The target was an ArsR regulatory protein from a candidate bacterial phylum, with the sequence: MKKDYELLNKLKALSDGTRLEIVALLIEKKMCVCELSKILNMSQPRVSRHLKILTDSGILDYEKTAQKVFYSVKRKDPLNEKFFKIIKGERREKRKNKNSICLC

The starting binder was a nanobody, its residues numbered sequentially along the chain: QVQLVESGGGSVQAGGSLRLSCVASGDTSNIKIMGWFRQAPGKEREGVAALITGNGRAYYADSVKGRFTVSLDNAKNTVYLQMNSLKPEDTALYYCAAILLLFGLSIHYDDADYWGQGTQVTVSA

Backbone model:
Amino acid sequence: MKKDYELLNKLKALSDGTRLEIVALLIEKKMCVCELSKILNMSQPRVSRHLKILTDSGILDYEKTAQKVFYSVKRKDPLNEKFFKIIKGERREKRKNKNSICLC
Amino acid sequence: QVQLVESGGGSVQAGGSLRLSCVASGDTSNIKIMGWFRQAPGKEREGVAALITGNGRAYYADSVKGRFTVSLDNAKNTVYLQMNSLKPEDTALYYCAAILLLFGLSIHYDDADYWGQGTQVTVSA
């Protein structure tokens, strides 16, 4: 696949509010569908559909551990890293944790 | 557009209780998180409590866990902050905030899309 088609596919995958939220969460730690479903307040089938779109575009990876599938952002991809910097934002990287509320 | 109006602030002695209210109006259906923040003079605004509107799950800053409770009344579009066992260090201007998108596992004031004007809480020793 040519680099131009790769960029287009990734941009299409990221052109959705829910998928941006999923990527932002997975930048912080890997999660299963059940965890994402709870945090996003969204059914597991809907979350799974979004995860497939993100995985097919090469933005996410997954691994099976026991009977669960854990998703993570795919590192070692220069284009992905540019998108992750934009999604994470410089401001969010510099802000102090003590002023934040953890959803953990 | 969303409008947020806080009420319930006041003065109380240490160990006392107060209940803050935040009435939301306008286009509230897209709000993902309702939050309470506070700012003492000369300090950066800090998160106090947050609630996921869809399921009512609540999260708290460590400094208020066990003392404060956030809750939502969907019928009244009102978020409450019950503050018990108040301490002088809880003295601050308290703000209600609405967040439309969740970008990560932490909620910071930079994430808020809408703010109320705040209600003062003063706790004397």
């Amino acid at each position: 696949m040519k680099k131009d088609y790769e960029l287009l596919n990734k941009l299409k995958a990221l052109s959705d509010g829910t998928r941006l939220e999923i990527v932002a969460l997975l930048i912080e730690k890997k999660m299963c569908v059940c965890e994402l479903s709870k945090i996003l307040n969204m059914s597991q089938p809907r979350v799974s559909r979004h995860l497939k779109i993100l995985t097919d575009s090469g933005i996410l990876d997954y691994e099976k551990t026991a009977q669960k599938v854990f998703y993570s952002v795919k590192r070692k991809d220069p284009l992905n890293e540019k998108f992750f910097k934009i999604i994470k934002g410089e401001r969010r990287e510099k802000r102090k944790n003590k002023n934040s509320i953890c959803l953990c | 557009q969303v409008q947020l109006v806080e009420s319930g602030g006041g003065s109380v002695q240490a160990g006392g209780s107060l209940r803050l209210s935040c009435v939301a109006s306008g286009d509230t259906s897209n709000i993902k998180i309702m939050g309470w923040f506070r700012q003492a003079p000369g300090k950066e605004r800090e998160g106090v409590a947050a609630l996921i509107t869809g399921n009512g799950r609540a999260y708290y800053a460590d400094s208020v866990k066990g003392r404060f409770t956030v809750s939502l009344d969907n019928a009244k579009n009102t978020v409450y902050l019950q503050m018990n066992s108040l301490k002088p260090e809880d003295t601050a201007l308290y703000y209600c905030a609405a967040i439309l998108l969740l970008f990560g596992l932490s909620i910071h004031y930079d994430d808020a899309d809408y703010w109320g004007q705040g209600t003062q809480v003063t706790v004397s020793a």

The site combined a helical surface of the target with its C-terminal tail. The binder's CDR3 laid Leu102, Phe103 and Leu105 against the helix bearing target Glu21, Ala24 and Leu25, while CDR1's Lys32 formed a salt bridge with that glutamate. The tail, from target Asn99 to Leu103, ran along CDR3, CDR2 and the framework, held partly by main-chain hydrogen bonds. Nearby, target Arg91 and Arg95 faced aspartates in CDR3. Every structure and binding outcome here was computed, and none was measured.

The first trial combined R57W in CDR2 with S106E in CDR3. All told, the variant was predicted to bind about as well as the starting design, which remained the incumbent. Binder Arg57 had only grazed target Lys38, whereas tryptophan rested against it. Ser106 had made little contact with the tail, but glutamate hydrogen-bonded to target Ser100, met Asn97 and Cys102, and bonded through its backbone to Arg95. These additions brought no net benefit.

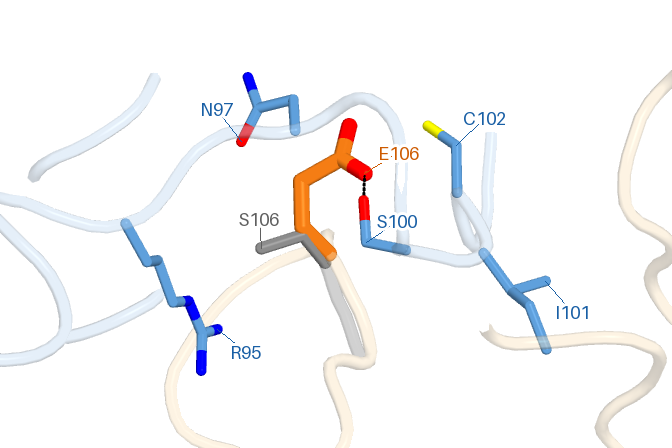
S106E beside target Arg95, Asn97, Ser100, Ile101 and Cys102, with the old side chain in gray, the new one in orange and the target's residues in blue. Dashes in these pictures mark polar contacts in a single prediction; a bond that most other predictions lack is treated as absent in the text.

Y59I with H108Q yielded a binder expected to grip far less firmly than the incumbent. Binder Tyr59 had covered target Leu103, and His108 had lain against target Arg95 and Asn99. The variant had no reliable placement, so its contacts could not be read. Both substitutions removed a ring that supported the tail, and either could have been responsible.

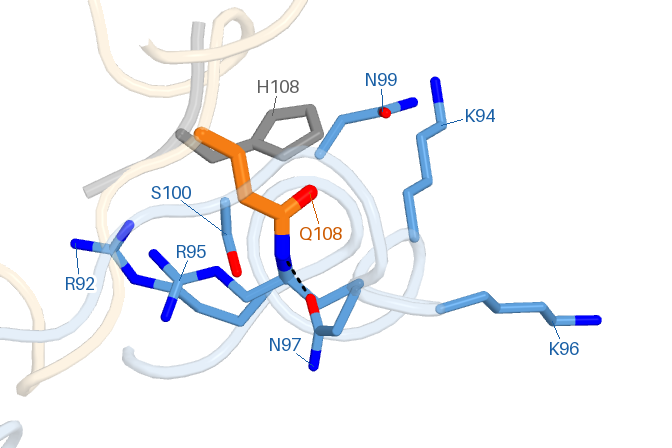
H108Q among target Arg92, Arg95, Asn97, Asn99 and Ser100.

For this binder, G104Y in CDR3 hindered predicted binding. The glycine had sat lightly against target Ala24, Leu25 and Glu28. Tyrosine reached target Glu28, Lys88 and Arg92 and hydrogen-bonded to the Lys88 backbone, but binder Leu102 lost target Leu25, Phe103 lost Arg92 and Ala50 lost Ile101. The ring apparently found room at its neighbors' expense.

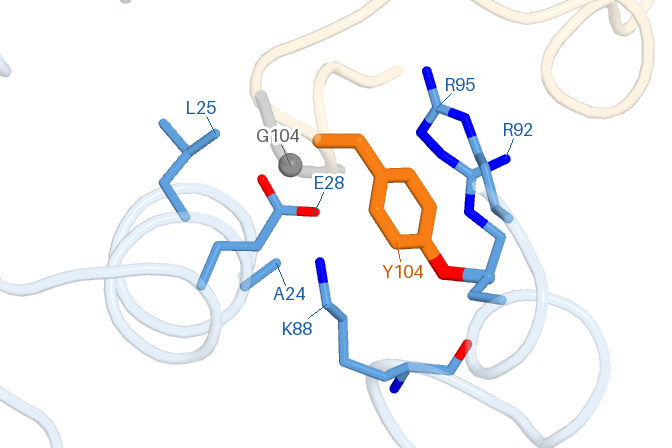
G104Y with target Ala24, Leu25, Glu28, Lys88, Arg92 and Arg95.

The L105S variant bound far more weakly in the prediction and could not be docked convincingly. Binder Leu105 had nestled among target Leu25, Glu28, Lys29 and Met31, its backbone bonding to Glu28 and to the tail's Leu103. Serine could in principle make the same backbone bonds, so the likely loss was the hydrophobic bulk seating this junction between helix and tail.

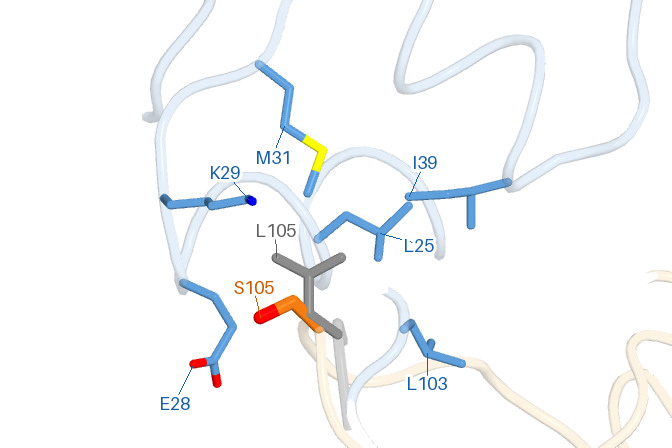
L105S surrounded by target Leu25, Glu28, Lys29, Met31, Ile39 and Leu103.

Y59N together with F103I gave a much looser predicted grip, again without a trustworthy complex. The pair took the binder's tyrosine away from target Leu103 and its phenylalanine away from target Leu20, Ala24, Ile87 and Arg92. Both removed nonpolar surface, and their effects could not be separated, although Tyr59 had now been replaced in two badly weakened variants.

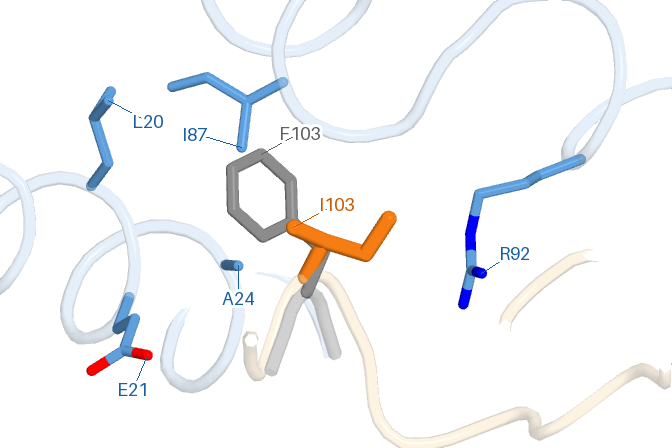
F103I facing target Leu20, Glu21, Ala24, Ile87 and Arg92.

S106G severely hindered modelled binding and left the binder's position uncertain. Binder Ser106 had only brushed target Arg95, Ser100 and Ile101, so lost contacts hardly explained this. Glycine may have made the backbone too flexible between Leu105 and Ile107, both of which paired with the target's tail.

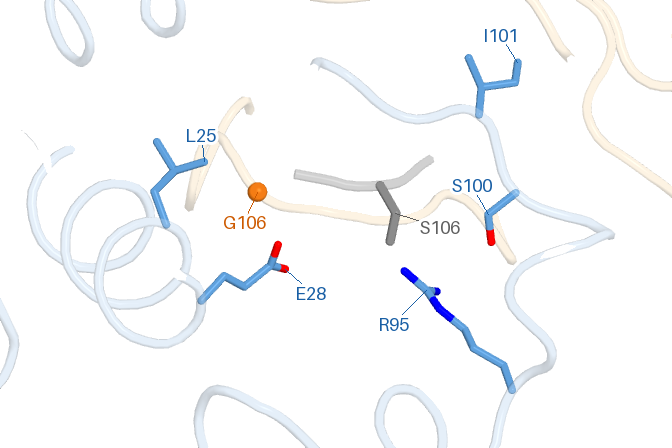
S106G, laid onto the earlier design's pose, near target Leu25, Glu28, Arg95, Ser100 and Ile101.

The H108E variant was predicted to bind more weakly. Glutamate might seem suited to so basic a neighborhood, but it gave up the histidine's contacts with target Arg95 and Asn99 and lay against Ser100 instead. Binder Asp111 switched its salt bridge from target Arg95 to Arg91, and Phe103 lost target Arg92. The extra charge seems to have rearranged the existing pairings without strengthening them.

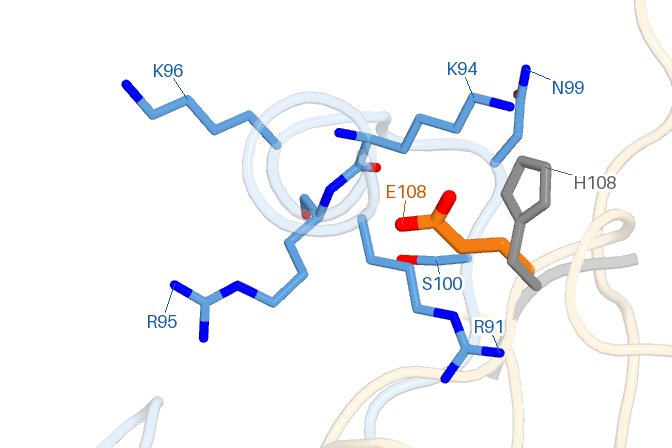
H108E with target Arg91, Lys94, Arg95, Lys96, Asn99 and Ser100.

I52L in CDR2 yielded a binder expected to hold on about as firmly as the incumbent. Isoleucine had skimmed target Ile39 and Asn41, and leucine skimmed only Ile39. Binder Gly54 gained a backbone hydrogen bond to target Asn41, but this exchange of equally sized aliphatic side chains mattered little and was not kept.

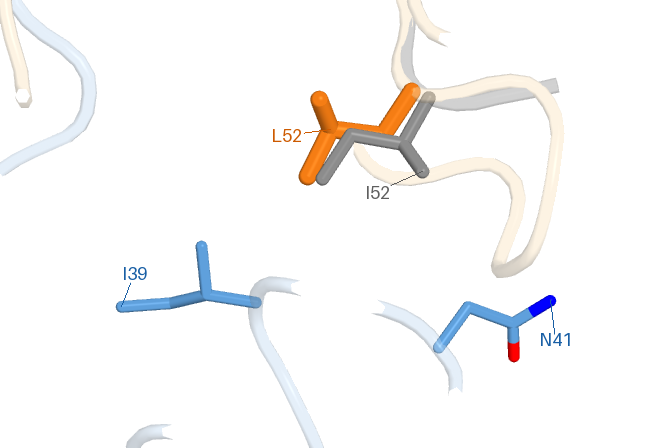
I52L next to target Ile39 and Asn41.

L100F in CDR3 was essentially neutral for predicted binding. Both the leucine and the phenylalanine made only marginal contact with target Glu21, so the larger ring presumably had nothing useful to bury itself against.

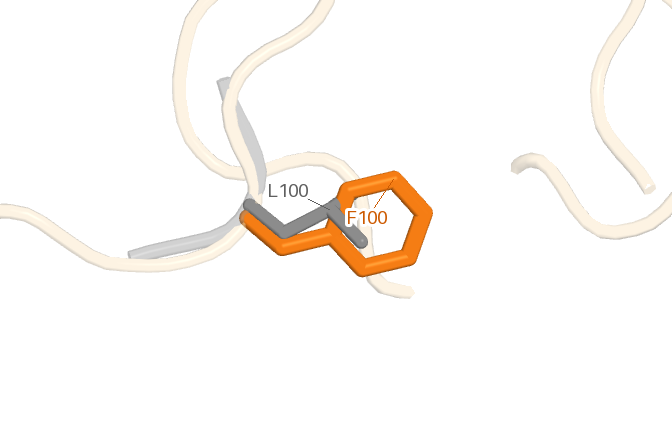
L100F, with no target residue close enough to be drawn.

The G54S variant bound more weakly in the model. Binder Gly54 had only just reached target Asn41, while serine sat against it and hydrogen-bonded through both side chain and backbone. The contacts did not account for the decline. Bonds at an exposed edge may do little more than replace those made with water.

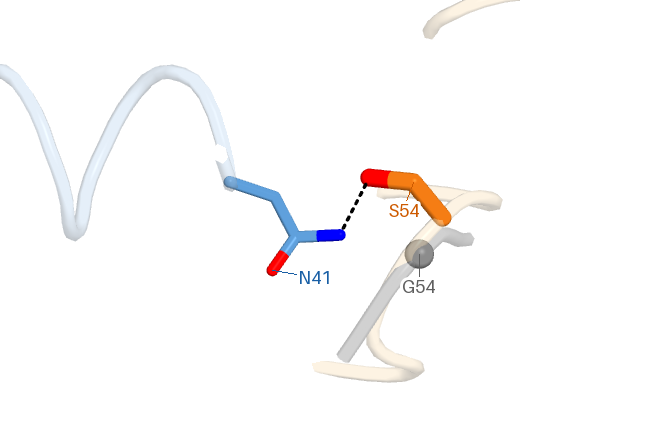
G54S alongside target Asn41.

L102P with S106D produced a far weaker predicted grip and no dependable binding mode. Binder Leu102 had touched target Leu25 and Leu103 and made a backbone hydrogen bond to Glu21, which proline, lacking an amide hydrogen, could not donate. Aspartate meanwhile placed a charge close to the backbone where Ser106 had skirted the tail. Either change could have unsettled CDR3.

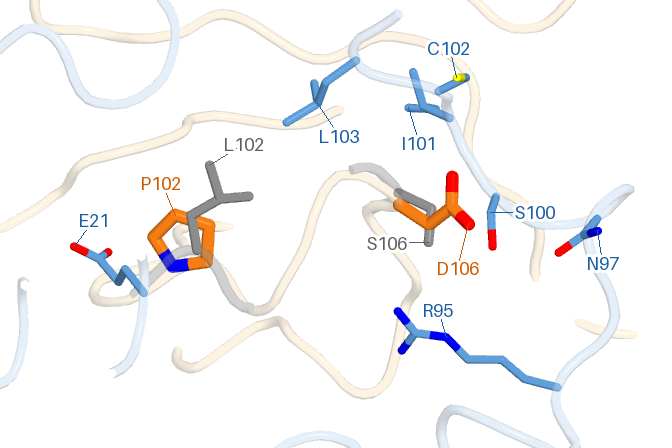
S106D and L102P, laid onto the earlier design's pose, with target Glu21, Arg95, Asn97, Ser100, Ile101, Cys102 and Leu103.

G54L hindered computed binding. Like the glycine, leucine stayed at the fringe, only glancing off target Leu40 and Asn41, and binder Ala50 lost its contact with target Ile101. With both a polar and a greasy replacement faring worse, the shape of this part of CDR2 seemed more important than side-chain contact.

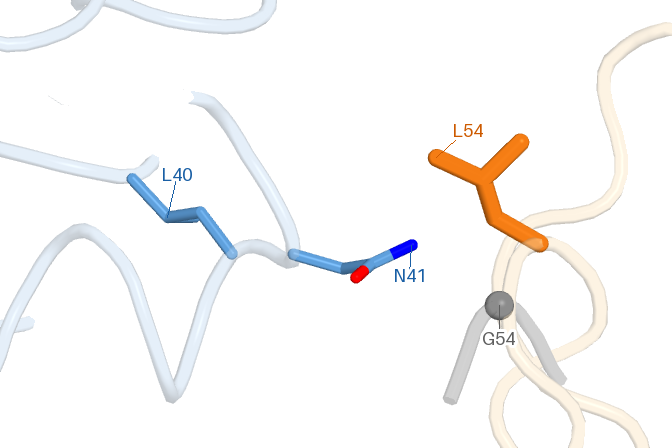
G54L near target Leu40 and Asn41.

The variant carrying R57F and S106E was predicted to bind more strongly, and it became the incumbent. Phenylalanine lay against target Lys38, replacing a like-charged arginine with a ring suited to the lysine's aliphatic stem. Glu106 again engaged target Arg95, Asn97, Ser100 and Cys102. Binder His108 picked up target Ser100, as in the first trial, and Asp110 gained a backbone bond to target Arg91. Only the ring at position 57 distinguished the two trials, so phenylalanine apparently fitted better than tryptophan, but neither substitution had been tested alone.

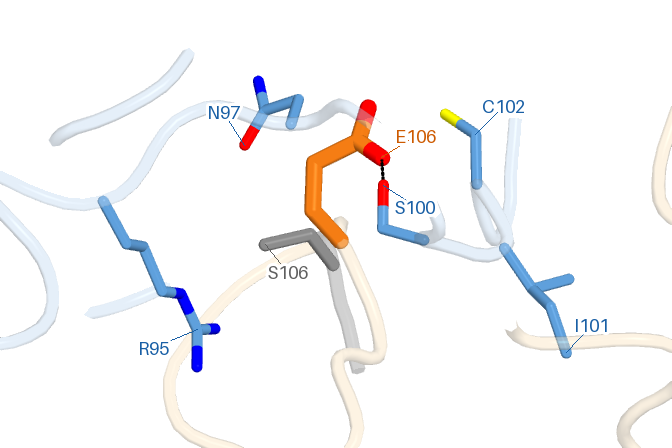
S106E with target Arg95, Asn97, Ser100, Ile101 and Cys102.

L102I, added to that design, tightened the predicted grip and was carried forward. Isoleucine kept the backbone bond to target Glu21 but traded the leucine's contacts with target Leu25 and Leu103 for Ile39, while binder Phe103 came to rest against Glu21. Branching nearer the backbone may have seated the loop better on this hydrophobic patch.

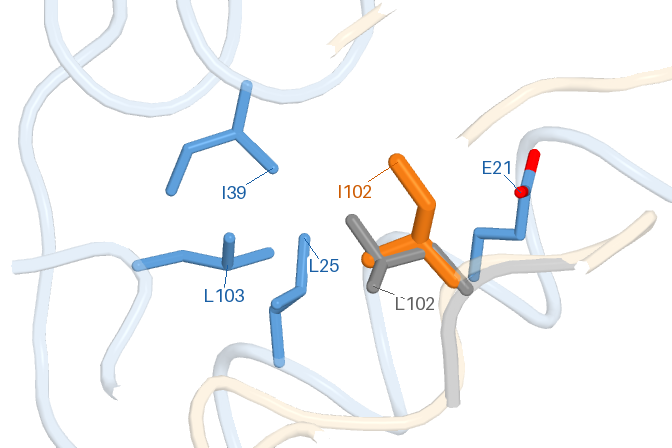
L102I among target Glu21, Leu25, Ile39 and Leu103.

For this binder, F57Y left predicted binding much the same, and phenylalanine stayed. Tyrosine leaned on target Lys38 just as its predecessor had, and the hydroxyl found no partner, suggesting that the ring did the work.

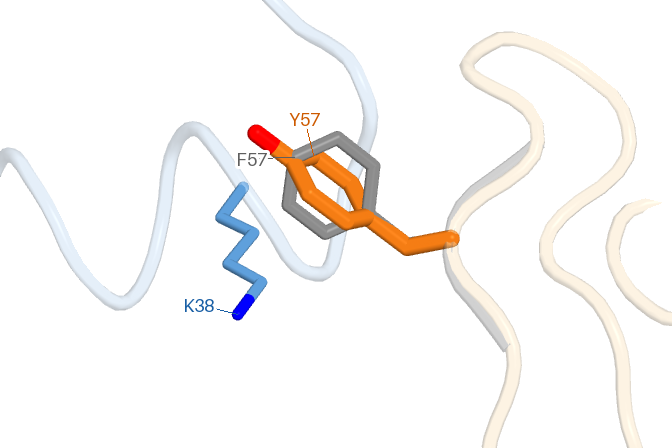
F57Y against target Lys38.

The G104P variant was computed to bind far more weakly, with no credible placement on the target. Binder Gly104 had lain close to target Ala24, Leu25, Glu28 and Leu103. Taken with the tyrosine result, this suggested that the turn needed glycine's small size, its backbone freedom or both.

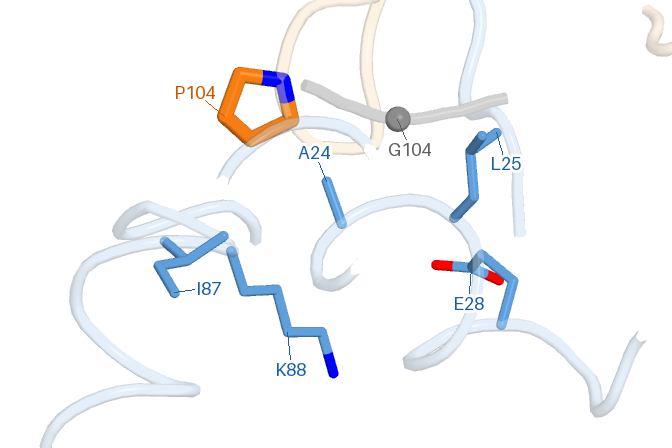
G104P with target Ala24, Leu25, Glu28, Ile87 and Lys88.

G54P yielded a binder expected to grip more firmly, and it took over as the incumbent. Proline, like glycine, scarcely met target Asn41, but its neighbors shifted. Binder Thr53 gained a backbone bond to Asn41, Ile52 moved from target Ile39 to Leu103, and Ile102 settled against target Glu21, although binder Asn55 lost a bond to the target's Lys38 backbone. Proline plausibly fixed a favorable turn that glycine could also adopt, but that serine and leucine, tried on the starting design, suited less well.

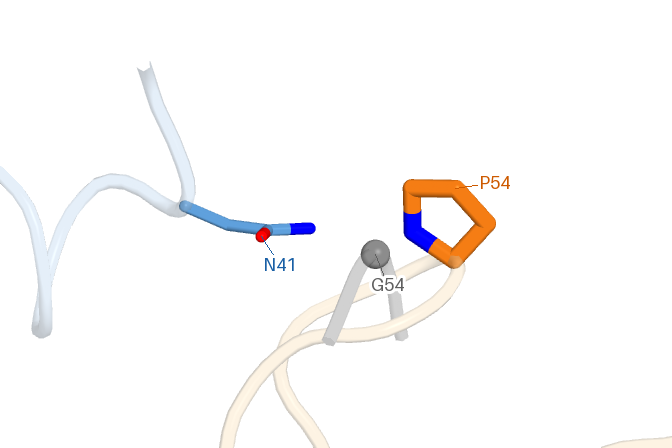
G54P beside target Asn41.

I52F greatly hindered predicted binding. Phenylalanine kept the isoleucine's contact with target Leu103 and added Asn41, but binder Thr53 lost its bond to Asn41 and Phe57 left target Lys38. In CDR3, Ile102 moved from target Ile39 to Leu103, and Leu105 picked up Ile39. Since leucine had been tolerated at position 52 earlier, the ring was probably too bulky and displaced CDR2.

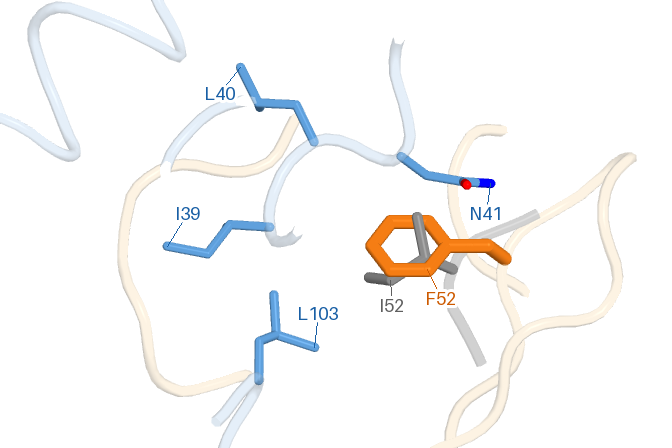
I52F among target Ile39, Leu40, Asn41 and Leu103.

All told, the variant with I102L and F103P bound about as well as the incumbent in the prediction and did not replace it. Leucine retained target Glu21 and Ile39 and added Leu40. Proline gave up target Leu20, Ala24 and Ile87, keeping Arg92 and forming a backbone bond to it. Binder Lys32 drew closer to target Glu21 and Leu40, while Glu106 and Asp110 lost bonds to target Arg95. Gains and losses may have balanced, and in this combination the aromatic ring at binder position 103 was dispensable.

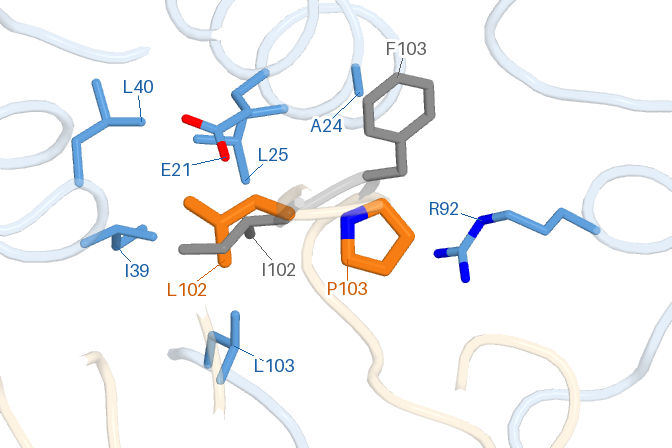
I102L and F103P with target Glu21, Ala24, Leu25, Ile39, Leu40, Arg92 and Leu103.

The best design carried G54P, R57F, L102I and S106E. It had a confidently modelled interface and was predicted to bind far better than the starting nanobody: QVQLVESGGGSVQAGGSLRLSCVASGDTSNIKIMGWFRQAPGKEREGVAALITPNGFAYYADSVKGRFTVSLDNAKNTVYLQMNSLKPEDTALYYCAAILLIFGLEIHYDDADYWGQGTQVTVSA

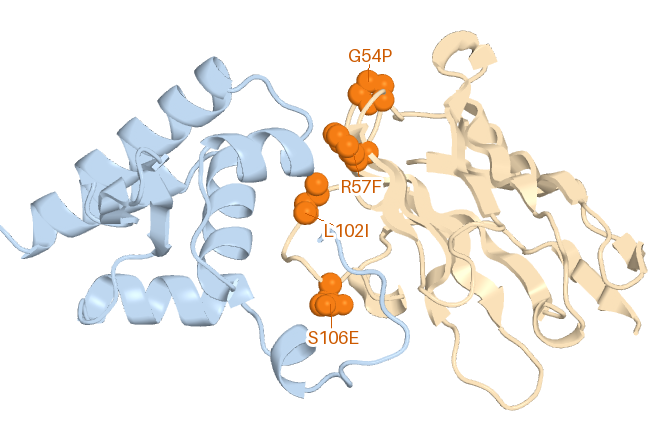
The final complex, with the target in pale blue, the binder in pale orange and the side chains that differ from the start as orange spheres.

Against this target, the predictions favored a CDR3 that joined the helical surface to the tail. That meant a hydrophobic leucine at binder position 105, glycine at 104, and an aliphatic residue at 102, preferably isoleucine, with its backbone bonded to target Glu21. Phe103 covered a nonpolar patch, though proline could stand in when paired with Leu102. Along the tail, the favored design had Glu106 reaching target Ser100, Ile107 pairing with target Ile101, and His108 against target Arg95, while Asp110 and Asp111 met the target's arginines. In CDR2, the models preferred a medium-sized aliphatic residue at 52, proline at 54, and phenylalanine or tyrosine at 57 against target Lys38. Tyr59 seemed worth keeping over target Leu103, although it was never changed alone.

The predictions disfavored serine at binder position 105, tyrosine or proline at 104, glycine at 106, glutamate at 108, a bulky ring at 52, and serine or leucine at 54. A substitution that added contacts of its own often fared no better, so the thing to watch was whether the surrounding loops kept their hold on the target.